The target is the large ribosomal subunit protein uL18 from Bacteria, with the sequence MKVKIGKHTSDRKANRLKKKIRIRKTVTGTAERPRLCVFRSGKHMYAQIINDVDGTTLVAVSSLGNEDKSGIELAKHVGVEAAKAATSKKITSVVFDRNGYLYHGRIKSLAEGAREGGLNF
The starting binder is a nanobody with the sequence EVQLVESGGGLVQPGGSLRLSCAASDYTYSFDDMGWYRQAPGKGREFVAAIPRDGRTFYADSVKGRFTISRDNSKNTVYLQMNSLRAEDTAVYYCAADARYKRGPFYWGQGTQVTVSS

Folding the sequences together gives this model.
């Protein structure tokens, strides 16, 4: 009985592994320029500002519990709130980590809100 | 109507542990994002932790490393394991959940008291 192993199958596995490695390479934040990382769920946005050197989360904001806004507007609000929290801790410069999401829609709106609220990136 | 019911609150000494639970009154109901907020006397409601349906976790800085949020989607239940409790953790803890369907309502539980005191 021969086990059928095709080159096509091996190439597809290698390509998936290579893609996974690239996705896991992330922007790195420091104390001077911490990382603004975003997460998107079905209805909500989450933003964290992280010092990757010591593993500290400096700011964490969530849209959960906001009943007034949705979609793009809610994402912008989360960005503004992240910036307000950051500036109250004297953080004005960040490195934006879109966390693998495309830079449009809710992700772009969050970034625009963060800039409007005073963050540079 | 669906209601969120919290349990597991109580009086505990500093350094102690409590585990909060929150479940829907209708077993068949389904939620998207779930989480916990707390409110100390005379203060506004404060974010504690959240867990979207995919299982990612988010914590307020003041509780990270001490609290663990988890969920059981088959029971529509969210949990908060609270370890190394401190006096400043004293508050009413509220469960929060969003309906799974797109314009569905947002739900708050009625709250469960957590008191950390000698």
């Amino acid at each position: 009985m021969k086990v059928k192993i095709g080159k096509h199958t091996s190439d597809r596995k290698a390509n998936r592994l290579k893609k996974k490695i690239r996705i896991r390479k992330t922007v790195t934040g420091t104390a001077e320029r911490p990382r603004l990382c975003v997460f998107r769920s079905g209805k909500h946005m989450y933003a964290q500002i992280i010092n990757d050197v010591d593993g500290t989360t400096l700011v964490a904001v969530s849209s959960l519990g906001n009943e007034d806004k949705s979609g793009i507007e809610l994402a912008k609000h989360v960005g503004v709130e992240a910036a307000k929290a950051a500036t109250s801790k004297k953080i004005t410069s960040v490195v934006f980590d879109r966390n693998g999401y495309l830079y449009h829609g809710r992700i772009k709106s969050l970034a625009e809100g963060a800039r409007e609220g005073g963050l540079n990136f | 109507e669906v209601q969120l019911v919290e349990s597991g609150g109580g009086l505990v000494q500093p350094g102690g542990s409590l585990r909060l639970s929150c479940a829907a009154s209708d077993y068949t109901y389904s939620f998207d994002d779930m989480g916990w907020y707390r409110q100390a006397p005379g203060k506004g409601r404060e974010f504690v932790a959240a867990i979207p349906r995919d299982g990612r976790t988010f914590y307020a800085d003041s509780v990270k490393g001490r609290f663990t949020i988890s969920r059981d989607n088959s029971k529509n239940t969210v949990y908060l394991q609270m370890n190394s409790l401190r006096a400043e953790d004293t508050a009413v803890y509220y469960c929060a959940a969003d309906a799974r369907y797109k314009r569905g309502p947002f739900y708050w539980g009625q709250g469960t008291q957590v008191t950390v005191s000698s």

Structures and binding effects alike were computed, not measured, so every statement about binding here is a prediction from modelled complexes. Residues are numbered sequentially along each chain shown.

## F58L/F106L

This mutant combined two changes to the starting design: F58L in CDR2 and F106L in CDR3, two of the nanobody's three variable binding loops. It was predicted to bind worse than the template, which stayed in place. The binder's Phe58 had lain against the target's Phe39, Tyr46 and Gln48; Leu58 kept the last two but lost Phe39. Leu106 touched the same target residues as Phe106 had: Leu64, Gly65 and Glu67. Backbone hydrogen bonds from binder Ala99 and Tyr101 to target Lys43 also disappeared. Leucine is hydrophobic but not aromatic, which may suit the Phe39 and Tyr46 surface less well. The mutant cannot show how much each change cost.

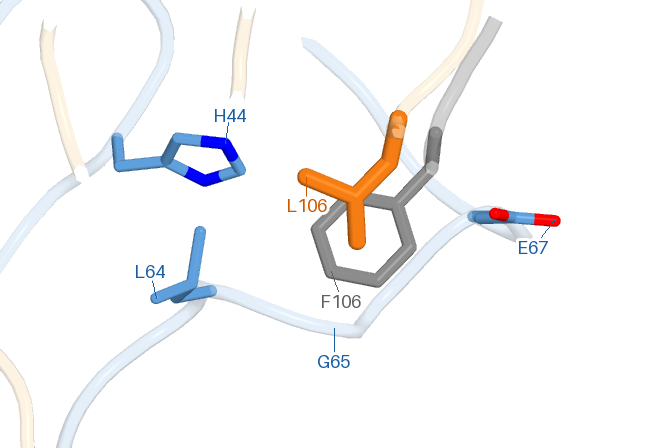
F106L near target residues His44, Leu64, Gly65 and Glu67, with the old side chain gray, the new one orange and the target's residues blue. Throughout, dashed lines are the polar contacts of just the one model drawn; only those that persist from model to model count as bonds in the text.

## F58G

Here F58G was made alone in the starting design. Predicted affinity decreased sharply, and the template was kept. Phe58 had covered target residues Phe39, Tyr46 and Gln48 with a large aromatic ring. Glycine has no side chain to replace it, and the model could not place the mutant on the target with confidence, so its new contacts are unknown. The likely reason is the loss of hydrophobic surface in the middle of CDR2's contact area.

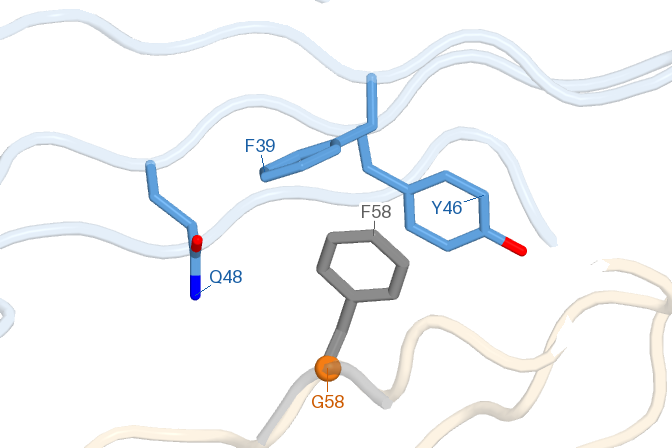
F58G laid onto the earlier design's pose, beside target residues Phe39, Tyr46 and Gln48.

## D32N/G35K

Two CDR1 changes, D32N and G35K, were made together. The mutant strongly underperformed the template in silico, and the starting design was retained. Neither original residue had done much at the interface: Asp32 came only lightly near the target's Gly42, and Gly35 near its Leu64. The mutant gave no reliable bound arrangement. G35K puts a long, charged side chain where there had been none, close to a hydrophobic target residue, which may be hard to accommodate. D32N removes a negative charge, and its share of the loss cannot be separated here.

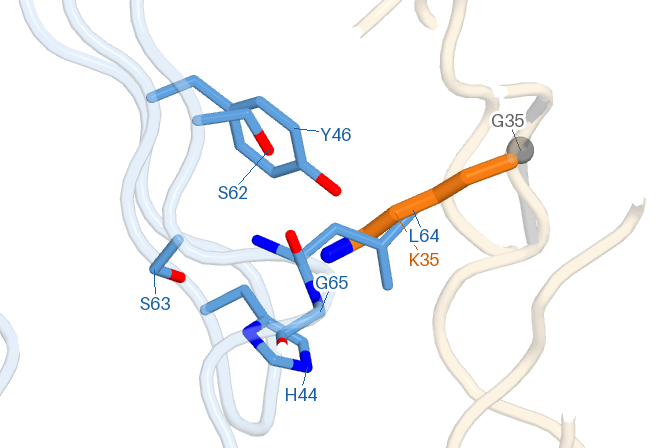
G35K laid onto the earlier design's pose, near target residues His44, Tyr46, Ser62, Ser63, Leu64 and Gly65.

## G104S

G104S, in CDR3, was the only change in this mutant. Predicted affinity was essentially unchanged, and the starting design remained the template. Gly104 had sat loosely near the target's Lys43. In the mutant, the backbone of Ser104 made a hydrogen bond to Lys43. That bond comes from the main chain and not from the new hydroxyl group, and by itself it brought no predicted benefit. Serine is small, which may be why the loop tolerated it.

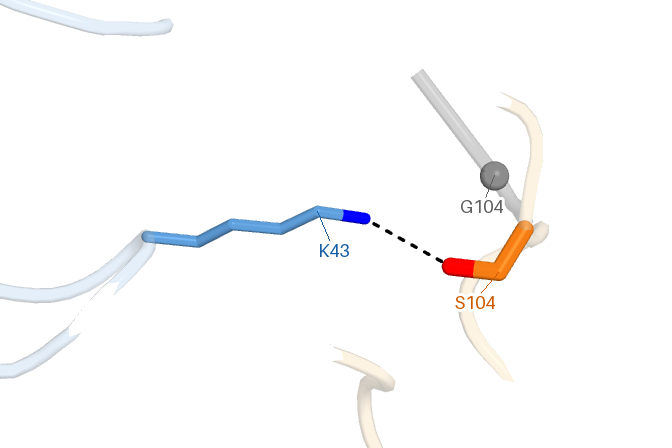
G104S beside target residue Lys43.

## D33G/F58T

This mutant joined D33G in CDR1 to F58T in CDR2. It was predicted to bind far worse, so the template did not change. Asp33 had made hydrogen bonds to the target's Ser41 and Tyr46 and lain against His44, while Phe58 had covered Phe39, Tyr46 and Gln48. No trustworthy pose emerged for the mutant. Glycine cannot supply aspartate's polar side chain, and threonine is much smaller than phenylalanine, so both sites plausibly lost something. Their shares cannot be told apart.

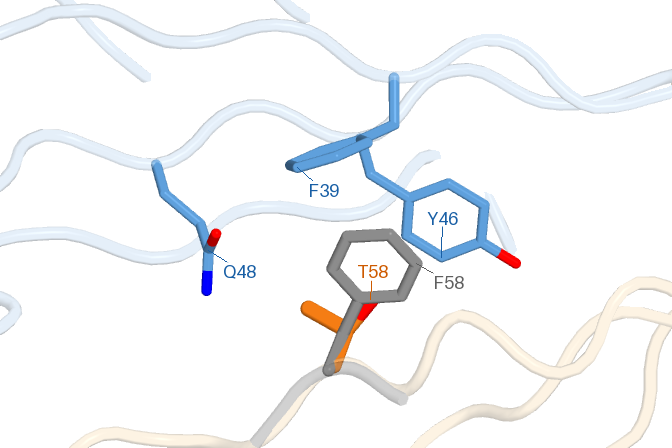
F58T laid onto the earlier design's pose, beside target residues Phe39, Tyr46 and Gln48.

## A96L/K102R

Two CDR3 changes, A96L and K102R, were made in the starting design. The mutant outperformed it in silico and became the new template. Ala96 had only brushed the target's Leu64; the larger Leu96 rested firmly against it. Lys102 had been loosely near the target's Lys43, and Arg102 had no lasting contact with the target. A bigger hydrophobic side chain facing a leucine is a reasonable explanation for the gain, but the two changes were not tested apart.

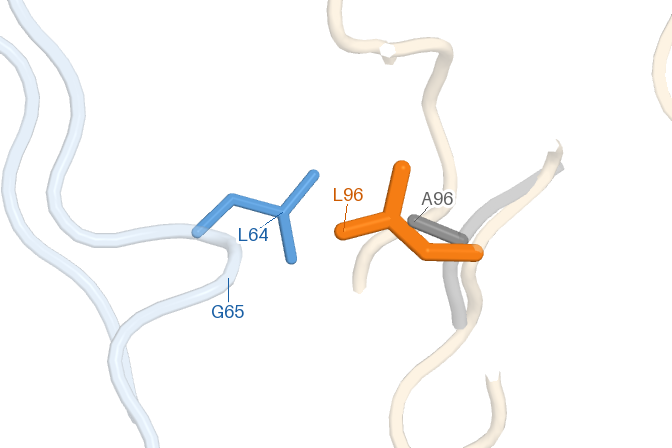
A96L near target residues Leu64 and Gly65.

## F58S

F58S was introduced into the new template, which carries Leu96 and Arg102. Predicted affinity dropped steeply, and the change was not carried forward. Phe58 still lay against target residues Phe39, Tyr46 and Gln48 in this template. Serine is small and polar, so it offers little hydrophobic surface to the two aromatic residues, and the modelled complex did not settle into a dependable pose.

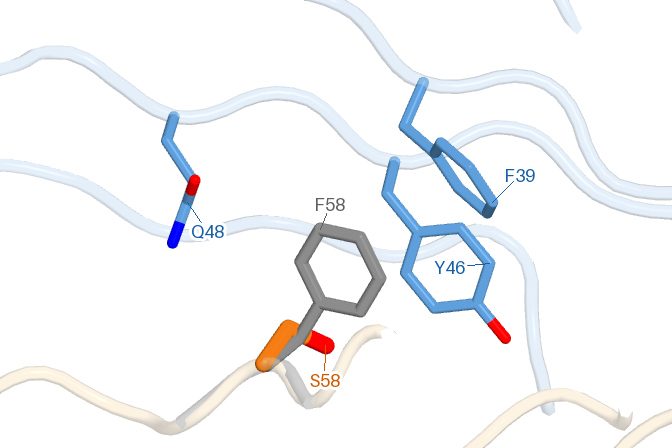
F58S laid onto the earlier design's pose, beside target residues Phe39, Tyr46 and Gln48.

## F58L

This mutant carried F58L alone. It was predicted to bind much worse than the template, which stayed as it was. Phe58's contacts with the target's Phe39, Tyr46 and Gln48 could not be compared with those of Leu58, because the mutant's pose was too uncertain. Leucine keeps the hydrophobic character but loses the aromatic ring, which suggests that greasiness alone is not enough here. When paired with F106L in the starting design, the same change had kept a readable pose; the contacts do not explain that difference.

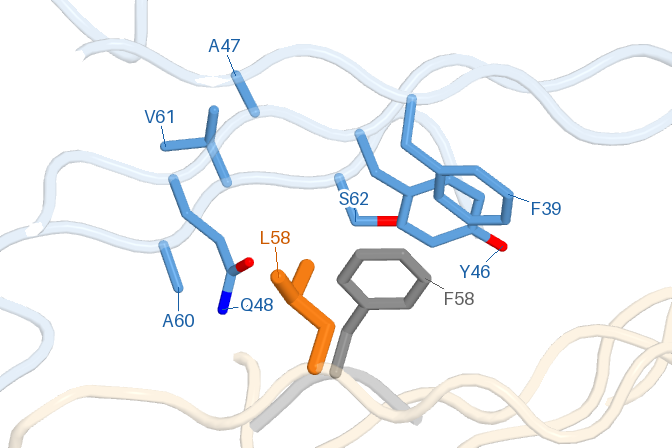
F58L near target residues Phe39, Tyr46, Ala47, Gln48, Ala60, Val61 and Ser62.

## D54F

D54F, in CDR2, was tested by itself. The mutant fell far below the template in predicted binding and was dropped. Asp54 had made only slight contact with the target's Phe39. An aromatic residue there might seem a natural partner for Phe39, yet the model found no confident placement for the mutant. Phenylalanine is bulky and lacks aspartate's polarity, and either property could be the problem.

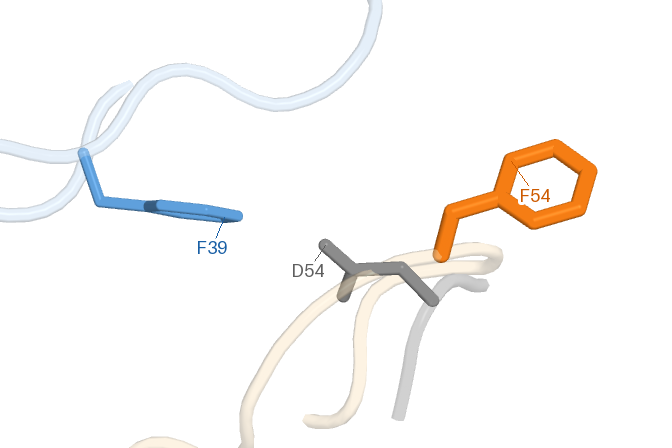
D54F beside target residue Phe39.

## D54E/Y101F

D54E in CDR2 was combined with Y101F in CDR3. The mutant performed about as well as the template in silico, so the template was kept. Asp54 had touched the target's Phe39 only slightly, while the longer Glu54 lay against it. Tyr101 had been loosely near the target's Lys43, and Phe101 made no steady contact. Glutamate keeps the negative charge of aspartate, which may be why it was tolerated. Any small gain at one site could have been hidden by a loss at the other.

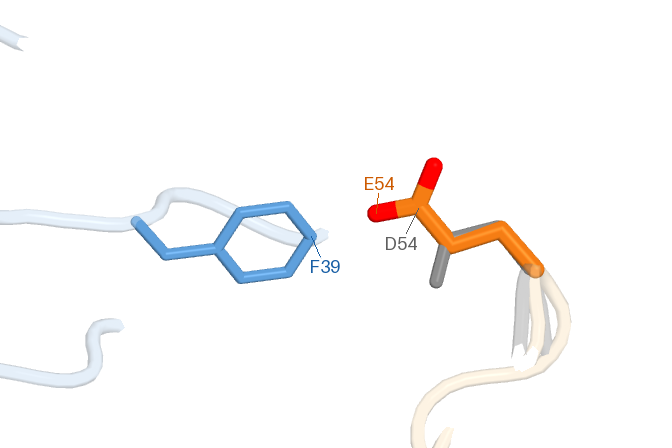
D54E beside target residue Phe39.

## R56I

R56I changed a single CDR2 residue. Predicted affinity stayed level, and the template was unchanged. Arg56 had lain against the target's Phe39, and Ile56 did the same. Elsewhere, the binder's Lys64 gained a contact with the target's Thr57. Isoleucine has no charge, so the positive charge at position 56 appears dispensable as long as some side chain covers Phe39.

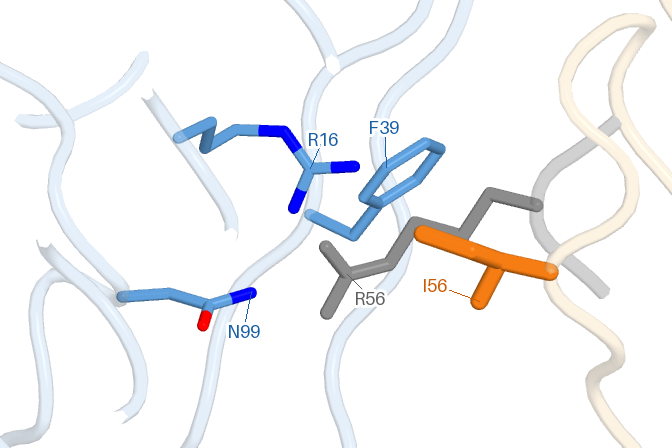
R56I near target residues Arg16, Phe39 and Asn99.

## P52Y/G104Y

This mutant put tyrosine at two positions, through P52Y in CDR2 and G104Y in CDR3. It was predicted to bind far worse, and the template was retained. Pro52 had lain against the target's Phe39, Ser41 and Tyr46, and Gly104 had been loosely near Lys43. The mutant's own contacts could not be read, since its modelled pose was unreliable. Both changes add a large ring where the original residue was compact, so crowding is a plausible cause at either site or both.

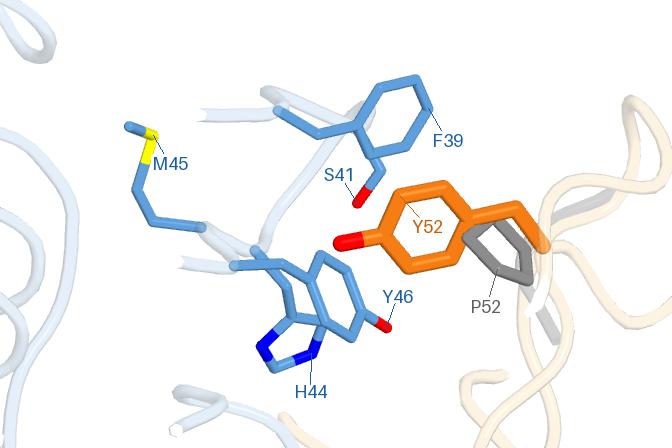
P52Y laid onto the earlier design's pose, near target residues Phe39, Ser41, His44, Met45 and Tyr46.

## F58Y/D98T

F58Y in CDR2 was paired with D98T in CDR3. Predicted affinity fell heavily, and neither change was kept. Phe58 had covered the target's Phe39, Tyr46 and Gln48. Asp98 had formed a salt bridge with the target's Lys43 and a hydrogen bond to His44. The mutant yielded no dependable pose. Threonine has no charge and so cannot form a salt bridge with Lys43, a likely part of the loss, though the effect of F58Y cannot be separated from it.

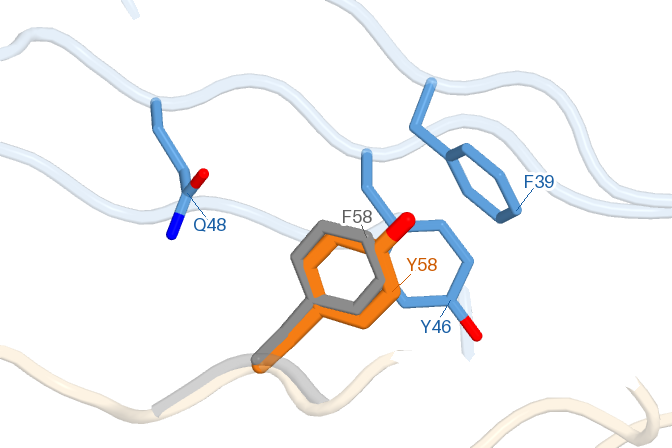
F58Y laid onto the earlier design's pose, beside target residues Phe39, Tyr46 and Gln48.

## F106T

F106T, in CDR3, was made alone. The mutant was predicted to bind better and became the template, now carrying Leu96, Arg102 and Thr106. Phe106 had lain against the target's Leu64, Gly65 and Glu67, whereas Thr106 came only lightly near Lys43 and Glu67. Other parts of the binder gained contacts: Tyr37 with Gly65, Lys64 with Thr57, and the backbone of Gly104 through a hydrogen bond to Lys43. The backbone hydrogen bond from Ala99 to Lys43 was lost. A small polar residue may suit a spot beside two charged target residues better than a large ring does, but the contacts do not settle the matter.

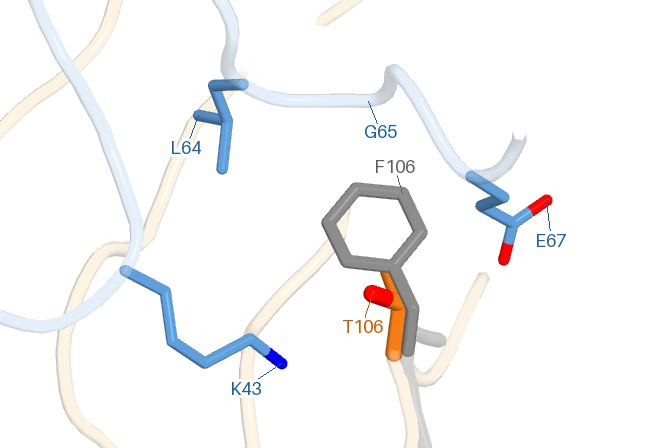
F106T near target residues Lys43, Leu64, Gly65 and Glu67.

## S30T/D98S

S30T in CDR1 and D98S in CDR3 were made together. The mutant underperformed the template in silico and was set aside. Residue 30 had no steady contact with the target before or after. Asp98 had lain against the target's Lys43 and hydrogen-bonded to His44; Ser98 only lay against His44. Tyr37 lost its contacts with Leu64 and Gly65, and Asp61 lost a salt bridge with the target's Lys89. New contacts from Asp32, Asp33 and Pro52, to Lys43, Leu64 and Ser41 respectively, did not make up for this. Removing a negative charge beside Lys43 is a plausible cause, though the changes were not separated.

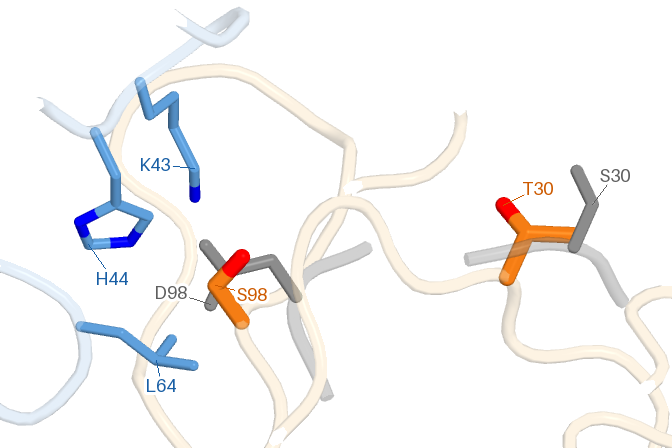
D98S and S30T near target residues Lys43, His44 and Leu64.

## Y29I

Y29I altered one CDR1 residue. Predicted affinity decreased greatly, so the template stayed. Neither Tyr29 nor Ile29 had a steady contact with the target. The interface shifted only modestly: Asp33 lost His44, Ala50 lost Tyr46, Lys64 now hydrogen-bonded to the backbone of Thr57, and Asp98 lay against His44. These shifts hardly explain so large a loss. Tyr29 may matter within the binder itself, but the contacts cannot confirm it.

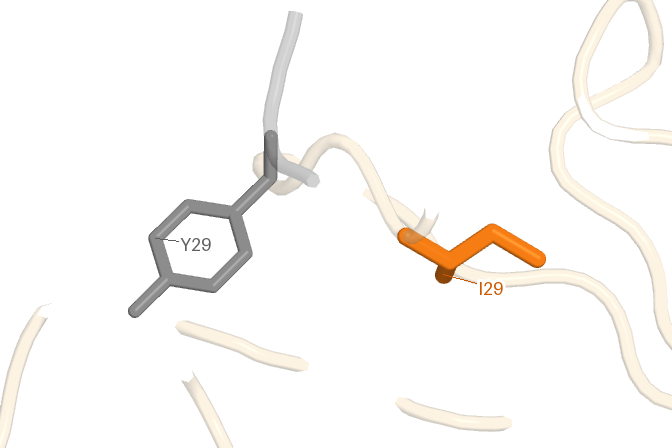
Y29I, with the old binder laid onto the new pose and no target residue close enough to be drawn.

## Y29I/R103G

Y29I was combined with R103G in CDR3. This mutant, too, was predicted to bind far worse than the template, which was kept. Neither position had a steady target contact before or after. As with Y29I alone, Asp33 lost His44 and Ala50 lost Tyr46; Asp54 now lay against the target's Phe39. Because Y29I alone had already been costly, R103G need not have contributed, and its own effect is unknown.

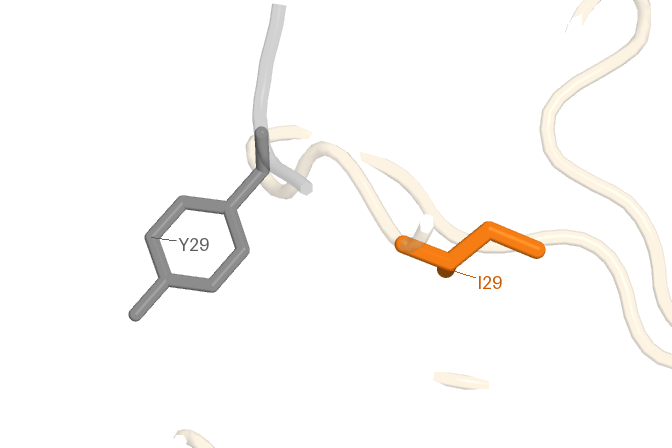
Y29I in the double mutant, with the old binder laid onto the new pose and no target residue close enough to be drawn.

## D32N/F58Y

D32N in CDR1 was paired with F58Y in CDR2. The mutant was predicted to bind worse, and the template did not change. Tyr58 kept all of Phe58's contacts with the target's Phe39, Tyr46 and Gln48. Asn32 lost the light contact that Asp32 had with Gly42. Ala50 and Asp54 even gained contacts, with Leu64 and Phe39. The contact pattern therefore does not explain the loss. Tyrosine's extra hydroxyl group and the missing charge at position 32 are both possible causes.

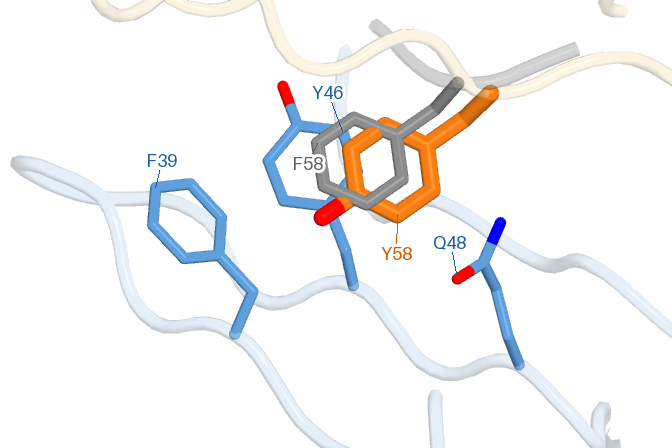
F58Y beside target residues Phe39, Tyr46 and Gln48.

## D54S

D54S was a single change in CDR2. It made no real difference to predicted affinity, and the template was kept. Ser54 stayed as lightly placed near the target's Phe39 as Asp54 had been, and a backbone hydrogen bond from Ala99 to the target's Lys43 appeared. Serine is small and polar but uncharged, so a negative charge at position 54 does not seem to be needed.

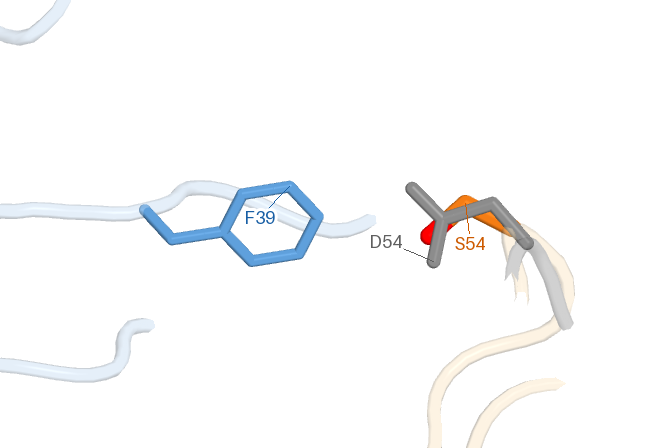
D54S beside target residue Phe39.

## The best design

The overall best was the starting nanobody with A96L/K102R/F106T, predicted to bind far better than the start. Its modelled interface carries moderate confidence. Its sequence is EVQLVESGGGLVQPGGSLRLSCAASDYTYSFDDMGWYRQAPGKGREFVAAIPRDGRTFYADSVKGRFTISRDNSKNTVYLQMNSLRAEDTAVYYCLADARYRRGPTYWGQGTQVTVSS

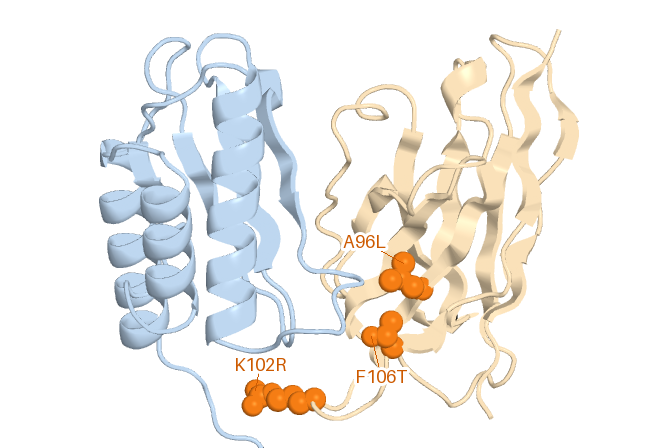
The whole final complex, with the target pale blue, the binder pale orange and the side chains that differ from the start shown as orange spheres.

## What this target wants from a binder

The predictions favor a large aromatic residue at position 58, against the target's Phe39, Tyr46 and Gln48. Phenylalanine was best: glycine, serine and leucine each failed alone, while threonine and tyrosine failed only in company with other changes.

Near the target's Lys43 and His44, they favor a negative charge at position 98, although both replacements there were tested in pairs. Asp33, with its hydrogen bonds to Ser41 and Tyr46, also looks worth keeping, on the evidence of one paired mutant.

Toward Leu64, a larger hydrophobic residue at 96 is favored, with the doubt that A96L came with K102R. At 106, threonine alone improved on phenylalanine, so more contact is not always better.

Around Phe39, position 54 accepted serine and, in a pair, glutamate, but not phenylalanine. Position 56 accepted isoleucine in place of arginine. Position 104 accepted serine; tyrosine there failed together with P52Y, so bulk at 52 and 104 is best treated with caution, as is a lysine at 35.

Finally, the predictions favor keeping Tyr29, which mattered without touching the target.